Our target was the octanoyltransferase from Hydrogenothermaceae: MSFKIIDLGILDYLEGYKEMRNIHSKAVESGENYLILCQHYDVYTVGENEKEENFPVPVVKTDRGGSITFHGIGQPIFYFVFRVNSPKIFYRKVVKSFDEVFKSLSDKIYHDFKNPGFYIEKRKLASLGFRYSKGYSLHGVAVNHSVNLEKFNLIKPCNLDGYTATSLIAEGINIDIDNLKNEVIKKLYKNFS

Our starting design was a 63-residue minibinder: MITEEQFKELLKLLHDMRGNGLSDDNAREVLKDKAMKDYGFSSEEADEITEKLQKQYDIEKSR

A model of the two together, with the target as the first chain:
């Protein structure tokens, strides 16, 4: 499978969203696949189906799946603008790719289908949220590498009591962000055929 | 052993990975895994295949 990698560095969430949408339009026309890498300045976002309107923080409403989450520096984001014939097959390949990376780092990390994300116990390490439009995916995966947990934990991951956010660094897993990106990219090439 | 079609598929993948800036070692790891997993080659056969792929890639990049 072929895809082009675009690294946007660190940018404002709405600027990143606009660029992801621009790339999505190009992908629909060209038939190309894109993996977009970035980080965002601090932002709380909520998915389109979230009915809760009272959050303890200002939120940006989005068109992705899922509920409220946080983005900040130290959280590498993987946006997928991929041709998708089956959303379920696509989702499983994404999960498999990240699961294989995470299992190489710690056998305690697991994926939860009911509360989409990767966890150690009740501590959320990575978030997944997608949208599908015109045969292509949008949004993707955010991995908590070294993100500010005090800010993240102003919200409840998955709106579940007893759950918090964590990071790779907070769990004692000391992979650098560039190596983490490279491991994910390798697994994406291995698992997407 | 490896078919022309299989070799062309892996070579296309190598060009894609190098175009994305993957290191030689990272690209080799992916190619070896796919040769073993997708085509059923042994680890030793996959090592030989990756060496041939690298040589062909180097020829195609040179002018």
């Amino acid at each position: 499978m072929s895809f082009k990698i675009i690294d946007l560095g660190i940018l404002d969430y709405l600027e990143g969203y606009k660029e992801m949408r621009n790339i999505h339009s190009k992908a629909v026309e060209s038939g190309e696949n894109y993996l977009i890498l970035c980080q965002h300045y601090d932002v709380y976002t909520v998915g389109e189906n979230e009915k809760e309107e009272n959050f303890p923080v200002p939120v940006v409403k989005t068109d992705r799946g899922g509920s409220i989450t946080f983005h900040g520096i130290g959280q590498p984001i993987f946006y997928f603008v991929f041709r998708v014939n089956s959303p379920k097959i696509f989702y499983r390949k994404v999960v498999k790719s990240f699961d294989e990376v995470f299992k190489s780092l710690s056998d305690k990390i697991y994926h939860d289908f009911k509360n989409p994300g990767f966890y150690i116990e009740k501590r959320k390490l990575a978030s997944l949220g997608f949208r599908y439009s015109k045969g292509y995916s949008l949004h993707g995966v955010a991995v908590n590498h070294s993100v500010n947990l005090e800010k993240f934990n102003l919200i409840k991951p998955c709106n579940l009591d007893g759950y918090t956010a964590t990071s790779l660094i907070a769990e004692g897993i000391n992979i650098d962000i560039d190596n983490l990106k490279n491991e994910v990219i390798k697994k994406l090439y291995k698992n997407f055929s | 052993m490896i078919t022309e079609e299989q070799f062309k598929e892996l070579l296309k993948l190598l060009h894609d990975m190098r175009g994305n800036g993957l290191s030689d070692d990272n690209a080799r790891e992916v190619l070896k895994d796919k040769a073993m997993k997708d085509y059923g080659f042994s680890s030793e056969e996959a090592d030989e295949i990756t060496e041939k792929l690298q040589k062909q890639y180097d020829i195609e990049k040179s002018r």

The site joined the target's two ends: the stretch from M1 to I5, and a helix bearing I185, K186, Y189 and K190. Binder residues L13, M17, L22 and V30 surrounded target Y189, while D16 and N20 hydrogen-bonded to that tyrosine and to the target's N-terminal backbone. The binder's second helix faced the two lysines.

Every structure and outcome here reflects a computed view of the interface, not a laboratory measurement. Each candidate was made from, and compared with, the best design so far, which I'll call the reference.

## Candidate 1: M17→F and K37→G

Binder M17 lay against target Y189, and K37 sat near the like-charged target K96. With both replacements, binding was expected to decrease sharply, and no reliable pose emerged. Perhaps a rigid ring fitted poorly beside the tyrosine, or glycine loosened the second helix. The starting design remained the reference.

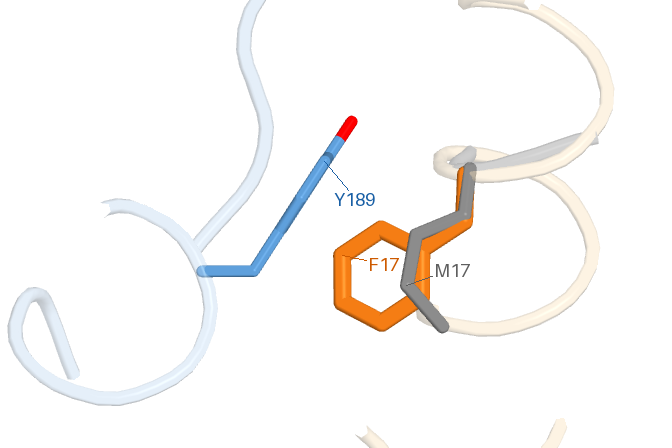
M17→F overlaid on the reference pose, with the old side chain gray, the new one orange and target Y189 blue. Dashes in these pictures mark polar contacts in a single prediction; the text counts only contacts that most of the models share.

## Candidate 2: V30→M and D33→G

Binder V30 nestled among target K186, Y189 and K190, and D33 touched K190. Following these replacements, the binder was predicted to bind far more weakly and could not be placed with confidence. Methionine may have been too long for valine's space, while glycine offered the lysine no side chain.

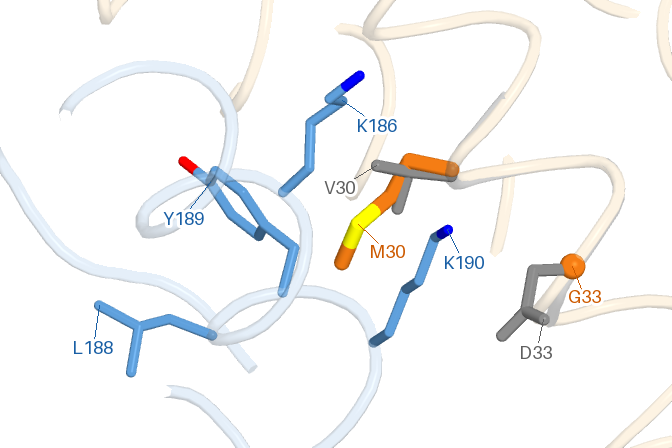
V30→M and D33→G overlaid on the reference pose, near target K186, Y189 and K190.

## Candidate 3: D16→E and V30→I

Here each side chain grew by one carbon. Binder D16 had hydrogen-bonded to target S2, Y189 and the F3 backbone, while V30 met the target helix. The pair seemed highly unfavorable to predicted binding, leaving the pose uncertain. I'd infer that at least one position was sensitive to size, even with its chemistry preserved.

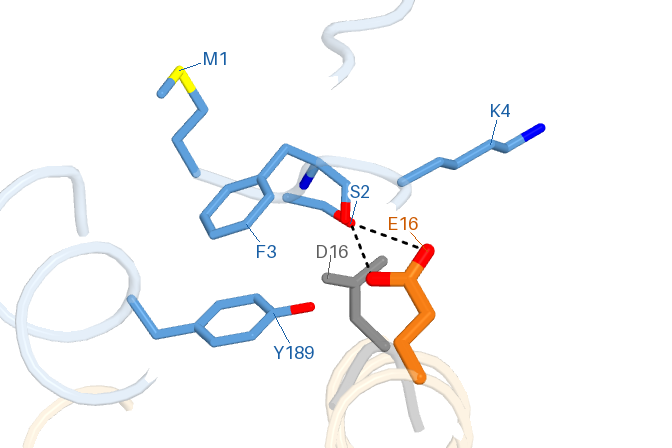
D16→E with target S2, F3 and Y189.

## Candidate 4: D38→K and Y39→F

Neither binder residue, both in the second helix, had steady contact with the target. Once the replacements were introduced, the modelled interaction strengthened, and this became the reference.

The new side chains made no lasting contact either. However, binder K34 now rested against target K190 and hydrogen-bonded to the backbone of Y189 and K190. Reversing a charge or removing a hydroxyl may have adjusted how the helix sat.

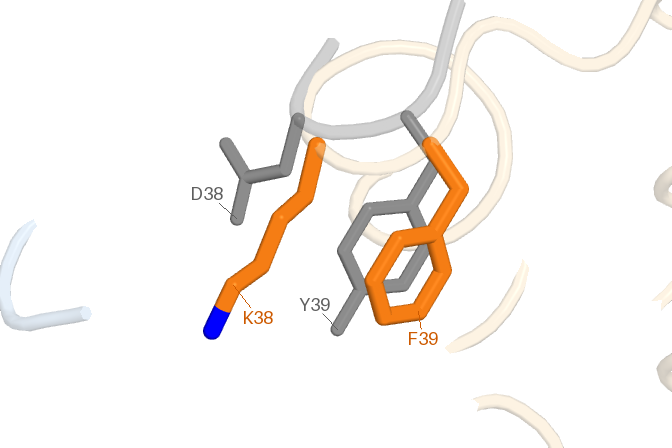
D38→K and Y39→F, with no target residue close enough to draw.

## Candidate 5: D16→V and D33→W

In the new reference, binder D16 touched target S2 and hydrogen-bonded to Y189, while D33 leaned on K190. Predicted affinity went down steeply, and no dependable arrangement appeared. Valine's side chain cannot hydrogen-bond, and tryptophan may have crowded the lysine; either could have been responsible.

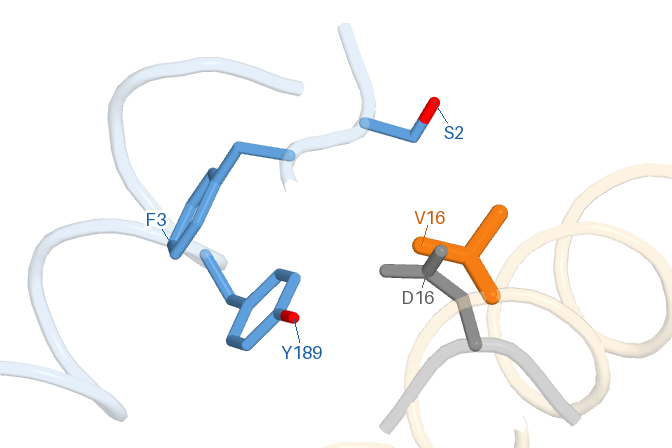
D16→V with target S2, F3 and Y189.

## Candidate 6: L13→T and N26→D

Binder L13 rested on target Y189, and N26 both touched and hydrogen-bonded to K186. With this pair, binding was expected to increase, and both replacements entered the reference.

Binder D26 kept the packing against target K186, formed a salt bridge with it, and hydrogen-bonded to N182. T13 only grazed target M1 and Y189. Elsewhere, binder D16 regained its hydrogen bond to S2 and settled against Y189, while K34 lost its contacts with target K190. A negative charge beside a lysine is the appealing explanation, although neither replacement was tried alone.

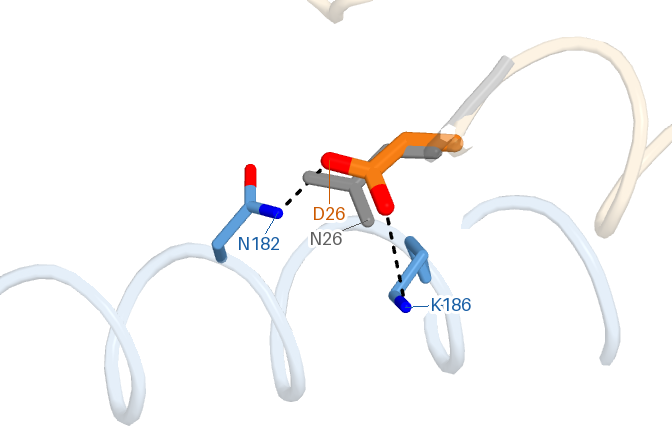
N26→D with target N182 and K186.

## Candidate 7: D16→M and V30→G

Binder D16 now linked target S2, F3 and Y189, and V30 still sat against the target helix. After these replacements, the binder was predicted to hold on much more weakly, with no trustworthy pose. Methionine probably could not reproduce the carboxylate's hydrogen bonds, and glycine may have left a hollow in the interface.

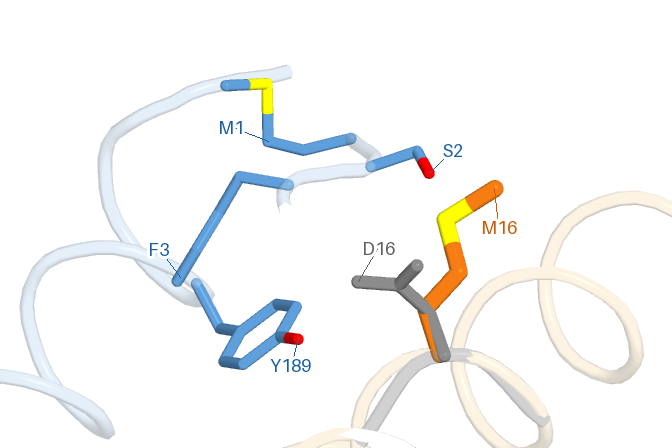
D16→M overlaid on the reference pose, near target S2, F3 and Y189.

## Candidate 8: D26→A and K34→R

Binder D26 engaged target N182 and K186, while K34 hydrogen-bonded to the Y189 backbone. Placed in the reference, the pair appeared very unfavorable to computed binding.

This time we could inspect the contacts. R34 kept the backbone bond and added packing against target S193, but A26 merely brushed K186, without the salt bridge or the bond to N182. Binder D16 also lost its hydrogen bond to S2. Removing the carboxylate seemed the likelier cause, though arginine could have contributed.

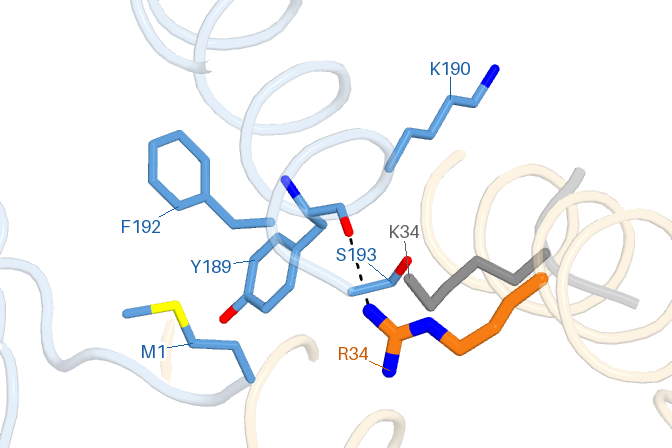
K34→R with target Y189, K190, F192 and S193.

## Candidate 9: D16→P and D26→K

Binder D16 bonded to the target's N-terminal stretch and Y189, and D26 paired with K186. Once both were replaced, the modelled interaction weakened greatly, and its geometry was unresolved. Proline may have distorted the first helix, while lysine would have brought a positive charge up to target K186.

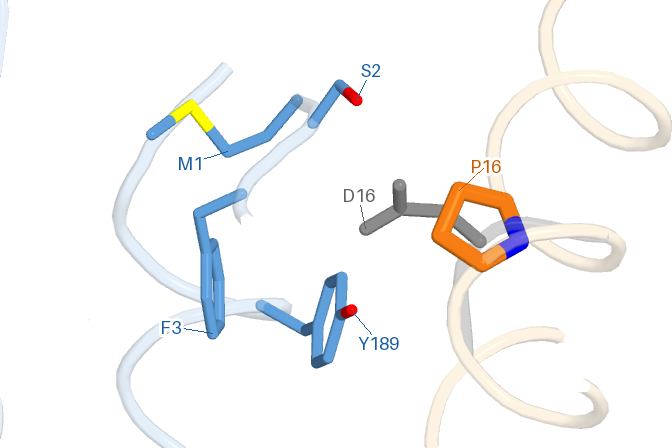
D16→P overlaid on the reference pose, near target S2, F3 and Y189.

## Candidate 10: M17→L and V30→I

Binder M17 and V30 both pressed on target Y189, with V30 also reaching K186 and K190. Predicted affinity fell a long way, and the new contacts could not be assigned. Both positions stayed hydrophobic, which suggested that shape also mattered around the tyrosine.

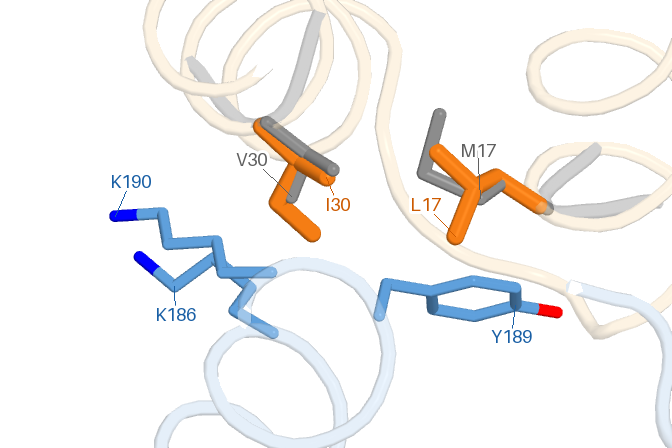
M17→L and V30→I overlaid on the reference pose, near target K186, Y189 and K190.

## Candidate 11: M17→L and K38→Q

Binder M17 contacted target Y189, whereas K38 only skimmed S193. Binding was expected to decrease markedly, and no convincing complex formed. A second loss involving leucine cast suspicion on its branched shape in place of flexible methionine, though it always came with another replacement.

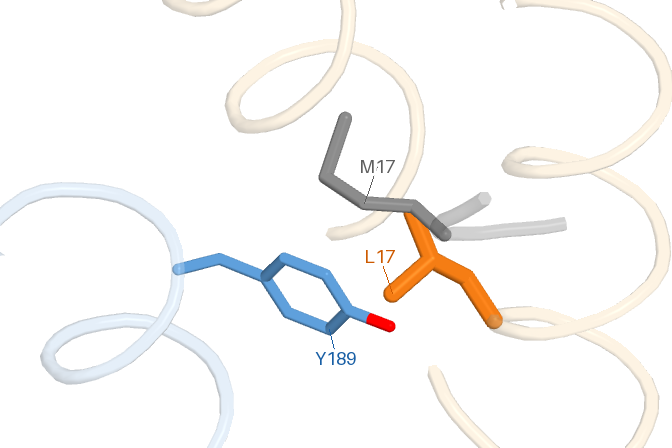
M17→L with target Y189.

## Candidate 12: L22→Y and E29→T

From the binder's loop, L22 covered target I185 and Y189. Binder E29 formed salt bridges with K186 and K190, but also lay near the target's negative E183. Following the replacements, predicted binding was far weaker and the placement unclear. Tyrosine may have been too bulky, and losing the salt bridges may have outweighed any relief from repulsion.

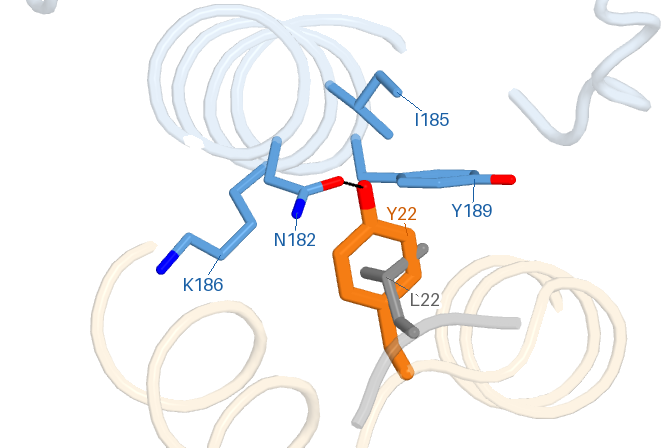
L22→Y with target N182, I185, K186 and Y189.

## Candidate 13: D26→Y and K34→E

Binder D26 held target N182 and K186, and K34 reached the backbone of Y189. This combination seemed strongly unfavorable to modelled binding and gave no reliable pose. The likely costs were twofold: tyrosine lacks the charge for a salt bridge, and glutamate's side chain cannot donate a hydrogen bond to a backbone carbonyl.

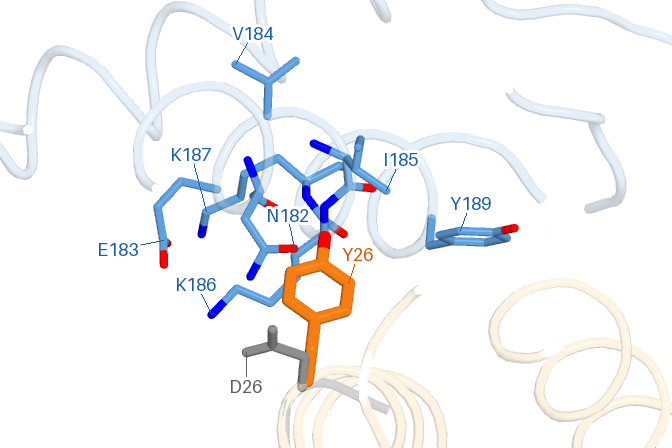
D26→Y overlaid on the reference pose, near target N182, I185 and K186.

## Candidate 14: D33→K and K34→R

Binder D33 lay alongside target K190, next to K34's bond with the Y189 backbone. With both replacements introduced, the computed interaction weakened severely, and the binder's position was uncertain. Since arginine had preserved the backbone bond in candidate 8, I'd suspect repulsion between the new K33 and target K190, without clearing arginine.

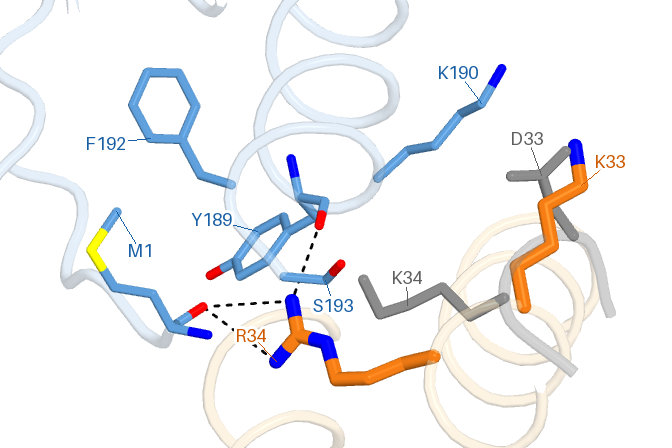
D33→K and K34→R with target Y189, K190, F192 and S193.

## Candidate 15: D16→P and L22→Y

Binder D16 hydrogen-bonded to target S2, F3 and Y189, while L22 lay over I185 and Y189. Predicted affinity dropped heavily, with no credible pose to examine. Each replacement had already appeared in a weaker candidate, and together they may have disturbed both the polar and the hydrophobic surroundings of Y189.

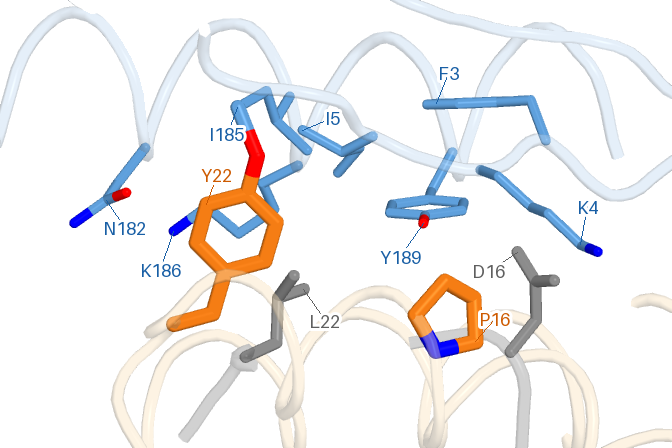
D16→P and L22→Y with target F3, I5, I185 and Y189.

## Candidate 16: D26→I and K34→S

Again, binder D26 met target N182 and K186, and K34 met the Y189 backbone. Binding was expected to fall well below that of the reference, and the contacts were left undetermined. Isoleucine offered no charge to the lysine, and serine was probably too short to reach the target backbone.

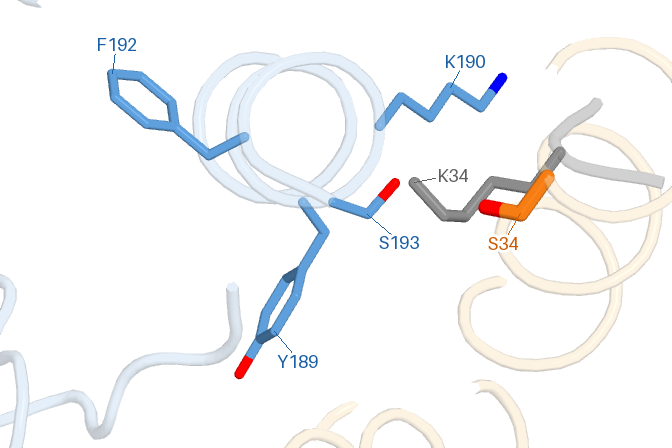
K34→S with target Y189, K190, F192 and S193.

## Candidate 17: E9→S and R18→K

Binder E9 and R18, in the first helix, had no persistent contact with the target. Following their replacement, the binder was predicted to bind more strongly, and this became the reference. Neither S9 nor K18 engaged the target steadily, so the contacts did not explain the gain.

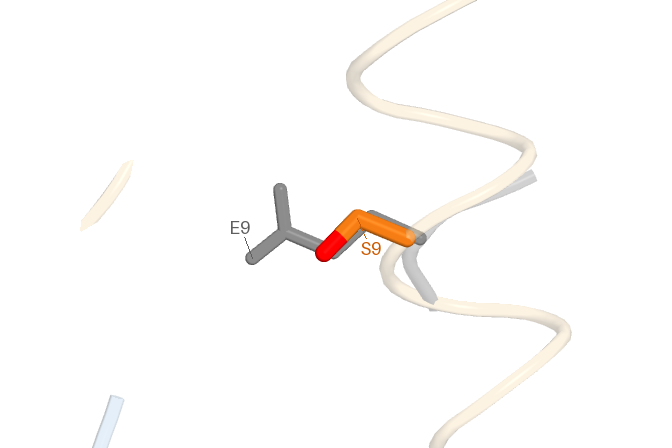
E9→S, with no target residue close enough to draw.

## The resulting design

Candidate 17 was the best overall, carrying E9→S, L13→T, R18→K, N26→D, D38→K and Y39→F. Its interface was confidently modelled, and its predicted binding was far better than the starting design's.

Its sequence was: MITEEQFKSLLKTLHDMKGNGLSDDDAREVLKDKAMKKFGFSSEEADEITEKLQKQYDIEKSR

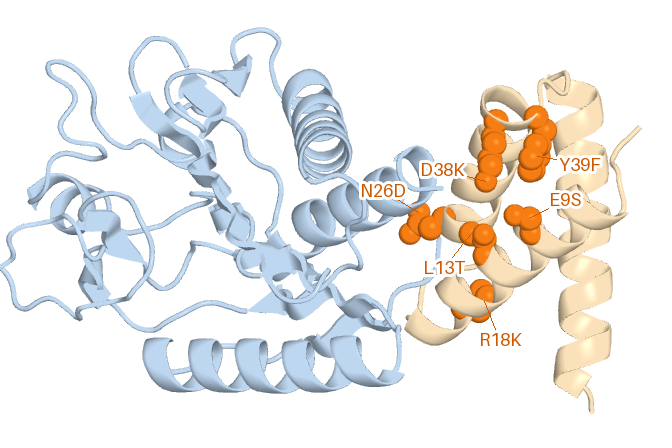
The whole final complex, with the target pale blue, the binder pale orange and side chains that differ from the start as orange spheres.

So what did this target want? The predictions favored a close fit around target Y189, built from a flexible methionine at binder position 17, leucine at 22 and a compact valine at 30, with threonine accepted at 13. Short polar side chains completed that fit: binder D16 and N20 hydrogen-bonded to both Y189 and the target's N-terminal backbone, although N20 was never varied.

Along the second helix, the predictions favored acidic residues at binder positions 26, 29 and 33, facing target K186 and K190. They also favored keeping lysine at 34, a long hydrogen-bond donor that finally reached the backbone of target Y189 and F192.

Because replacements came in pairs, the advice for any single position is an inference. Still, the predictions argued against disturbing binder D16, reshaping the hydrophobic side chains at 17, 22 and 30, removing or reversing the negative charges facing the target's lysines, and putting glycine or proline into the contacting helices.